One aspartate stands out on this target, a DUF7684 domain-containing protein from Pseudomonadota. It sits on a helix with more aspartates on one side and a tyrosine and an isoleucine on the other, where an acidic surface meets a greasy one.

The target: MNYIQVKEQEALPSIEHLYPFKCLVIISENVSQVRQDEISMWLVKSGCVVMCAWGISCSSWDDSVDYACIEMFNYNQPPPERFVLTTWHENESLDEAMFFLKHLISHPEHNLENIILLHISSKNQSKEIIAKFENA

The starting design, a 75-residue minibinder: RELFLKAREIVRERLSKSEAAKKGQRLSREEIEDIVEEVREAAGEELAVFVRLKLDMVNAAGPEALLYIGVPRSQ

Folding the sequences together gives this model.
Amino acid sequence: MNYIQVKEQEALPSIEHLYPFKCLVIISENVSQVRQDEISMWLVKSGCVVMCAWGISCSSWDDSVDYACIEMFNYNQPPPERFVLTTWHENESLDEAMFFLKHLISHPEHNLENIILLHISSKNQSKEIIAKFENA
Amino acid sequence: RELFLKAREIVRERLSKSEAAKKGQRLSREEIEDIVEEVREAAGEELAVFVRLKLDMVNAAGPEALLYIGVPRSQ
Repeated sequence: MNYIQVKEQEALPSIEHLYPFKCLVIISENVSQVRQDEISMWLVKSGCVVMCAWGISCSSWDDSVDYACIEMFNYNQPPPERFVLTTWHENESLDEAMFFLKHLISHPEHNLENIILLHISSKNQSKEIIAKFENA
Repeated sequence: RELFLKAREIVRERLSKSEAAKKGQRLSREEIEDIVEEVREAAGEELAVFVRLKLDMVNAAGPEALLYIGVPRSQ
């Protein structure tokens, strides 16, 4: 499990070595649409195959990742092993979204062991978020 | 991007009314093809192909996923 904090103007780290991985995007604050699209494409290009979104405007993050997948394959059908399954978790607690990512969702083409907790925030809350995820 | 949003709305509308999706159950082949045809007519073949793959993948991933791809959790 990997905690990554990202905000509006930071370089995005290399994570392609974690392919295939599932990601919980925890949106604690807004970023620009350009940054949101950049992060979405970075996830898809890096090998994300499941993305669950929770937090501020989480349904728009679901949209941007779906669209990034379409664009990455130039509107051609992606290989099934590279298709990104996306969900969004409105009206749930963070604990409930963590439980869904950890225990319920799967990808038909992969046995997923690599997990990223991507925290969209100007504040690092790694200790609290990691503890919540471990207890989920 | 405009056509993507149209396809997305068609899928969310159809899943919000689907008895199988409301129950977190697998969509039938017939229901998937009905949705895909509506997307094809409104948004084109390329997005219809993408939607078909998405719905097939959701069916295979497990029925709980249908509750989180645009269907309100009401019950």

That aspartate is the target's Asp66. The binder faces its helix with helix 1, lays helix 4 across the target's Phe83, and runs a loop along the strand holding the target's Trp88. Nothing here is measured: the structures are computed, and each substitution's effect is inferred from the modelled interface. Every candidate is made from, and compared with, the best design so far, the incumbent.

The first candidate, F4I/E64K, is predicted to weaken binding. In helix 1, Phe4 spans the target's Asp63, Asp66, Tyr67 and Ile70, while the smaller isoleucine reaches only Tyr67 and Ile70. Lys64, in the binder's loop, finds the target's Leu104, but the pair still falls short.

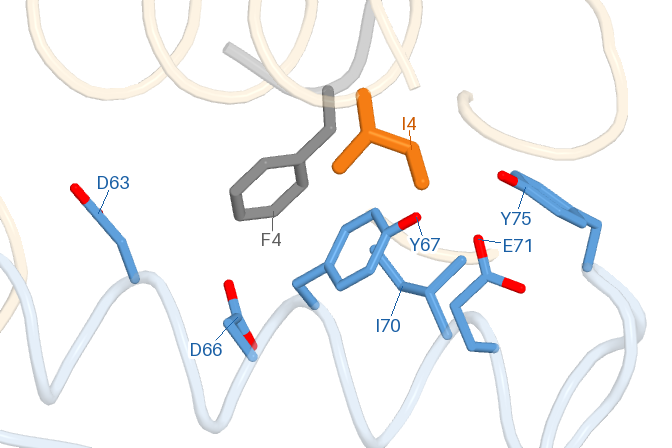
F4I beside the target's Asp63, Asp66, Tyr67 and Ile70, with the old side chain gray, the new one orange and target residues blue. The close-ups each come from a single predicted structure, whose polar contacts are dashed; a bond that most other predictions lack is treated as absent in the text.

R8K, a turn along helix 1, strengthens predicted binding. Arg8 forms a salt bridge with the target's Asp63 alone, whereas lysine pairs with Asp62, Asp63 and Asp66. The charge is unchanged, so the gain probably comes from placing it more centrally among the acids. The binder's Arg12 also gains a hydrogen bond to the backbone of the target's Ser59. This is the new incumbent.

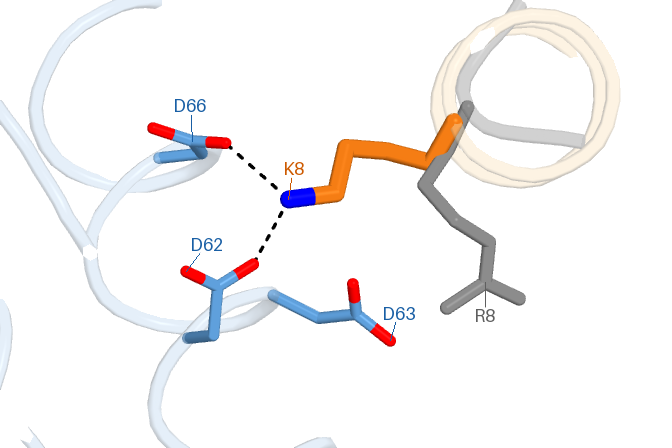
R8K with the target's Asp62, Asp63 and Asp66.

With A60G/G70A, binding is expected to weaken. Ala60, in helix 4, rests against the target's Pro108, which glycine only grazes. In the binder's loop, Ala70 loses glycine's faint touch on the target's Trp88. Either change could be responsible.

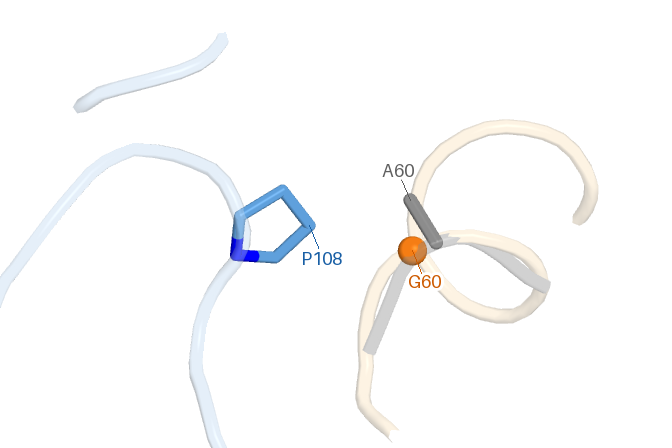
A60G next to the target's Pro108.

F4S/P72Y is predicted to weaken binding sharply. Serine keeps just a trace of Phe4's contact with the target's Ile70, and tyrosine gives up the loop proline's seat on the target's Trp88. The binder's Arg12 also loses its salt bridges, so the disturbance spreads along helix 1.

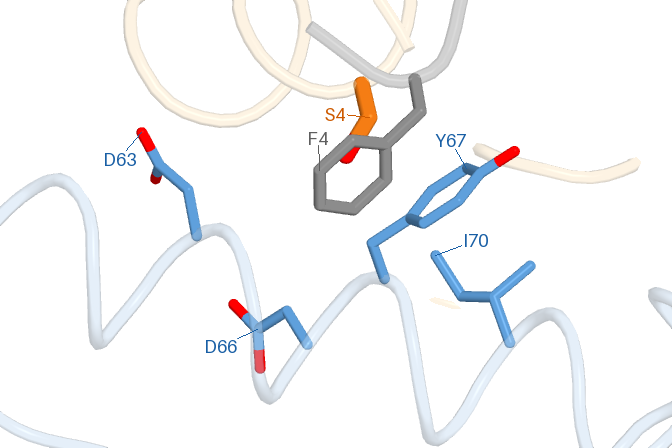
F4S with the target's Asp63, Asp66, Tyr67 and Ile70.

F4V/K8Y also brings a large drop in predicted binding. Valine, like isoleucine, covers only the target's Tyr67 and Ile70. Tyr8 leans on the target's Asp66 but, being neutral, cannot replace lysine's salt bridges.

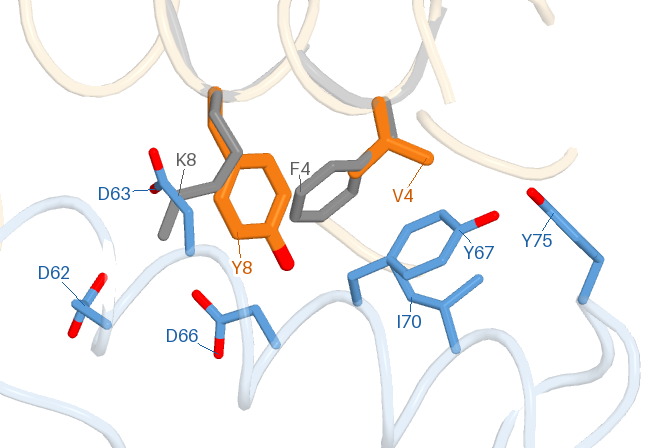
F4V/K8Y along the target's Asp62, Asp63, Asp66, Tyr67 and Ile70.

For F4R/M57V, modelled binding is far weaker. The pair removes the ring from helix 1 and shortens the helix 4 methionine that lies against the target's Pro80, Phe83 and Pro108. No reliable bound arrangement emerges, so the new side chains' contacts cannot be read.

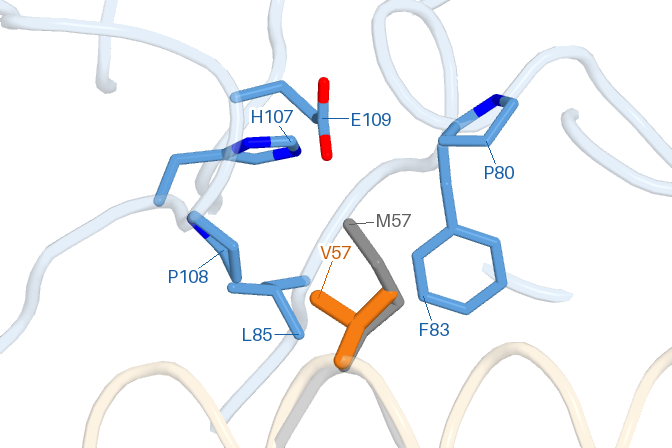
M57V, laid onto the earlier design's pose, near the target's Pro80, Phe83 and Pro108.

K54L, in helix 4, is predicted to weaken binding greatly on its own. Lys54 lies against the target's Phe83, forms a salt bridge with Asp66 and hydrogen-bonds to Thr86. Leucine loses all of this and merely brushes the target's Ile70. The spot seems to need both lysine's long hydrocarbon stem and its charged tip.

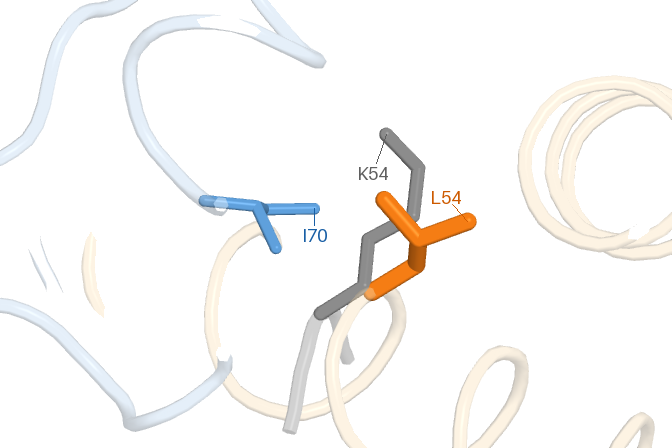
K54L near the target's Ile70, with the old binder laid onto the new pose.

Next comes F4N/L5I, and predicted binding falls steeply. Of Phe4's partners on the target, the small, polar asparagine retains only Tyr67. Its helix 1 neighbour at position 5 is marginal to the interface as either leucine or isoleucine, which makes the missing ring the likelier cause.

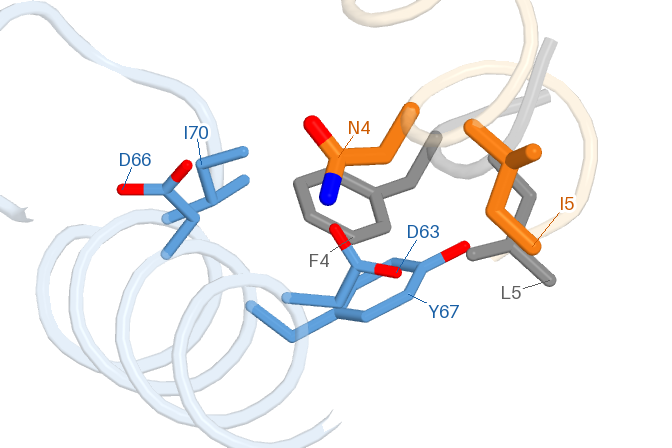
F4N/L5I beside the target's Asp63, Asp66, Tyr67 and Ile70.

K8E is expected to weaken binding. It puts a negative charge beside the target's Asp62, Asp63 and Asp66, turning attraction into likely repulsion. The binder's Lys54 also loses its hydrogen bond to the target's Thr86.

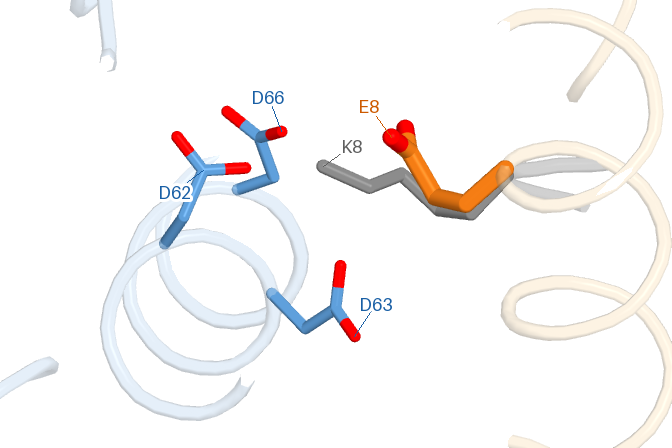
K8E facing the target's Asp62, Asp63 and Asp66.

F50Y/A61I, both in helix 4, weakens computed binding considerably. Tyr50 gains a hydrogen bond to the target's Asp66 but loses phenylalanine's contacts with Cys69 and Pro78. Ile61 reaches the target's Leu85 but gives up alanine's backbone hydrogen bond to Ser106. The extra bulk may keep the helix from seating properly.

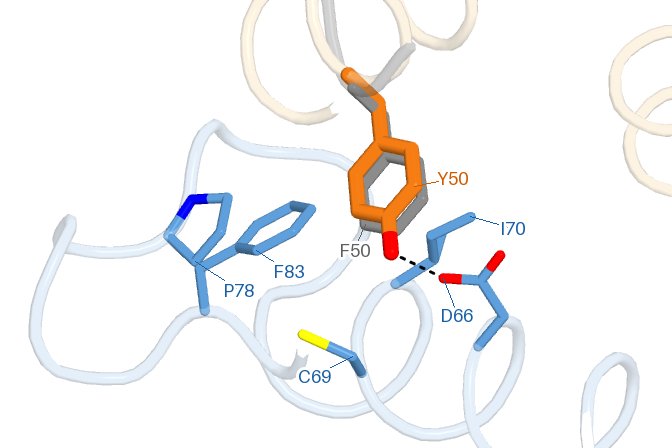
F50Y among the target's Asp66, Cys69, Ile70, Pro78 and Phe83.

L53Q/D56K/Y68H is predicted to strengthen binding. In helix 4, Gln53 keeps leucine's contacts with the target's Pro78 and Phe83, adds Gln77 and hydrogen-bonds to the Pro78 backbone. In the loop, His68 preserves tyrosine's hydrogen bonds to the target's Glu92 and Trp88 backbone, and adds another to His89. Position 56 makes no lasting contact before or after, though a positive charge may suit this acidic target. The credit cannot be divided, and all three substitutions enter the incumbent.

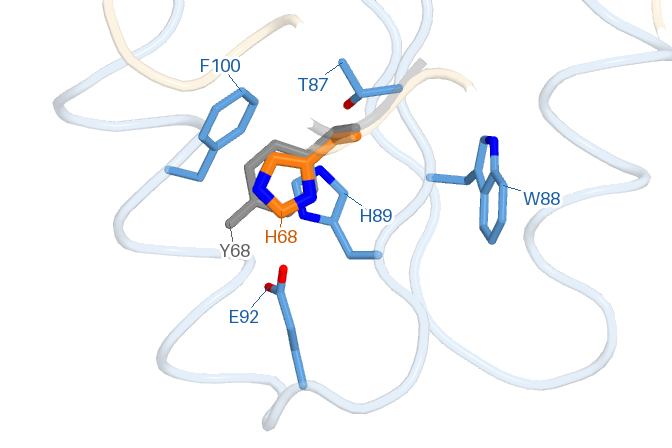
Y68H with the target's Thr87, Trp88, His89, Glu92 and Phe100.

Predicted binding strengthens with A60G/L66T. Gly60 again loosens the contact with the target's Pro108, and the binder's loop position 66 stays clear of the target as leucine or threonine, so the contacts do not explain the gain. Both substitutions are carried forward. Glycine is evidently tolerable at 60, which casts suspicion on G70A in the earlier pairing, although the background has since changed.

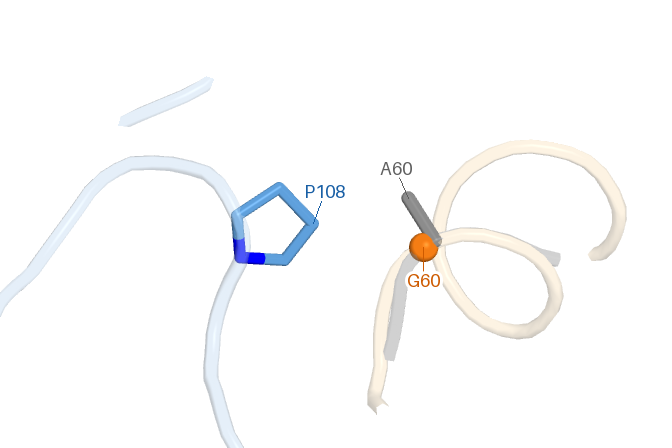
A60G next to the target's Pro108.

K54L/G70A/S74N is modelled to bind much more weakly. Leu54 stays against the target's Phe83 this time, but the bonds to Asp66 and Thr86 are gone. Neither Ala70 nor Asn74, both in the binder's loop, holds a lasting contact.

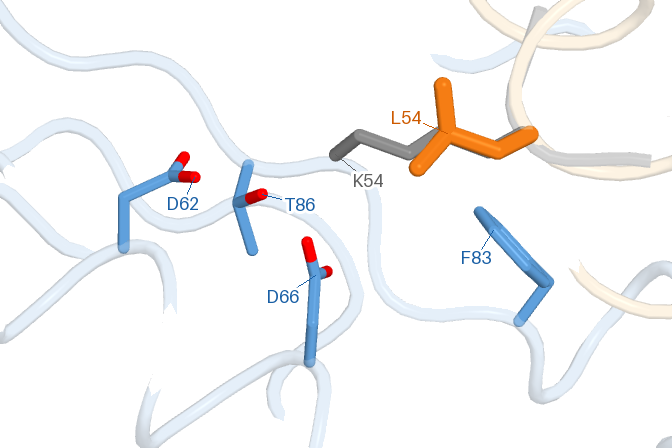
K54L with the target's Asp62, Asp66, Phe83 and Thr86.

D34S/E64L leaves predicted binding essentially unchanged, and the incumbent stays. Position 34, in helix 3, is off the interface. Loop position 64 only skims the target's Phe100 and Leu104 as either glutamate or leucine, so the greasier side chain finds little to grip.

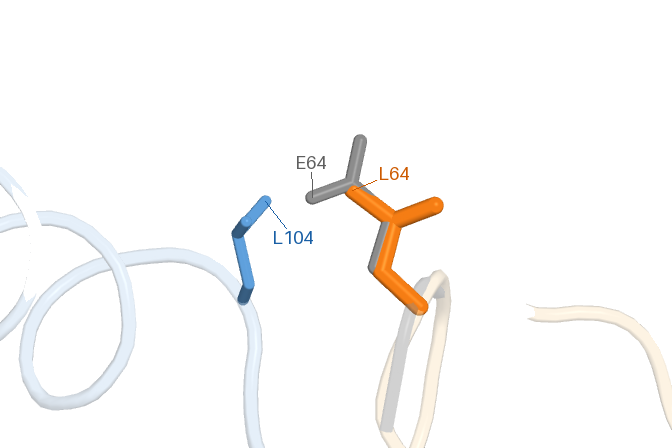
E64L near the target's Leu104.

With L47R/M57Y/R73Y, predicted binding weakens severely. In helix 4, Arg47 largely loses leucine's hold on the target's Tyr75. Tyr57 keeps methionine's contacts with the target's Phe83, His107 and Pro108 and adds Pro80, while loop position 73 stays unengaged. The lost Tyr75 contact or the stiffer ring at 57 could be to blame.

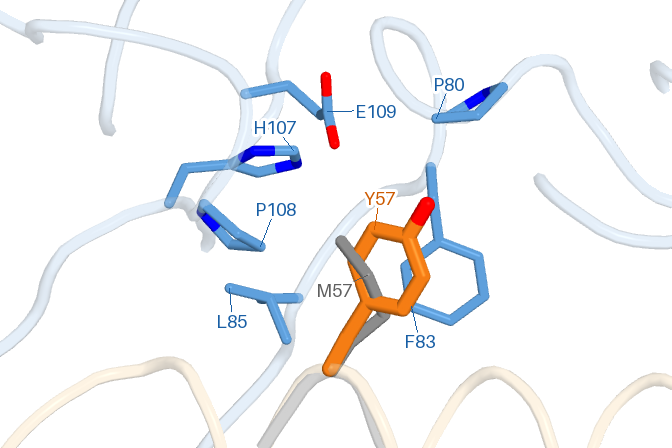
M57Y among the target's Pro80, Phe83, His107 and Pro108.

K54L/G70A is predicted to weaken binding markedly. Leucine again touches the target's Phe83 without bonding to Asp66 or Thr86, and Ala70 drifts from the target's Trp88. The loss persists without S74N, in line with the result for K54L alone.

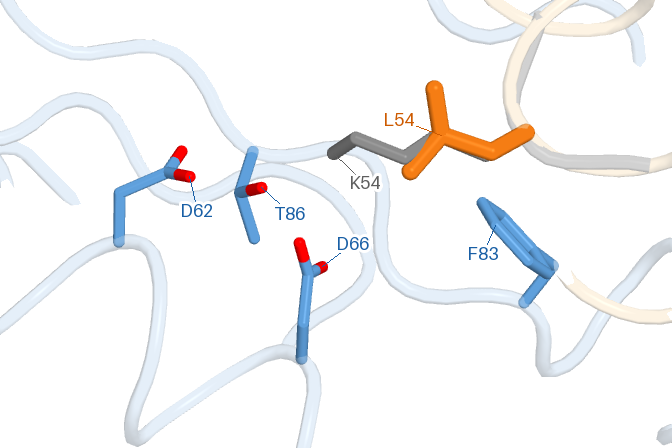
K54L with the target's Asp62, Asp66, Phe83 and Thr86.

The best design overall is therefore the incumbent carrying R8K/L53Q/D56K/A60G/L66T/Y68H. It is predicted to bind far more strongly than the start, with a confidently modelled interface.

Its sequence: RELFLKAKEIVRERLSKSEAAKKGQRLSREEIEDIVEEVREAAGEELAVFVRQKLKMVNGAGPEATLHIGVPRSQ

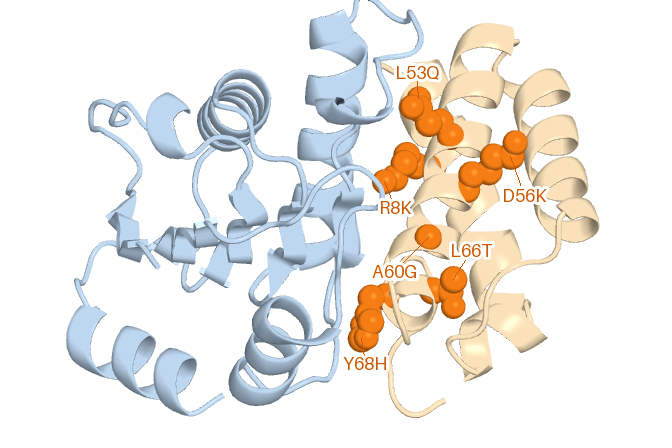
The whole final complex, with the target pale blue, the binder pale orange and side chains that differ from the start as orange spheres.

Above all, the predictions favor positive charge that reaches the target's aspartates. That means lysine at binder position 8, among Asp62, Asp63 and Asp66, with Arg12 alongside, and lysine at 54, linking Asp66, Thr86 and Phe83. Glutamate at 8 and leucine at 54 each weaken predicted binding on their own.

Around those charges, the favored design has hydrophobic cover: the binder's Phe4 over the target's Tyr67 and Ile70, Leu47 on Tyr75, Phe50 between Ile70 and Phe83, and Met57 between Phe83 and Pro108. Every candidate that replaces one of these fares worse, though always with other substitutions present. At the edges, the predictions favor side chains that both fit closely and hydrogen-bond, with the binder's Gln53 at the target's Pro78 and His68 at Trp88, His89 and Glu92. On the more tentative evidence of combined changes, they also discourage enlarging the binder's Ala61 or Gly70.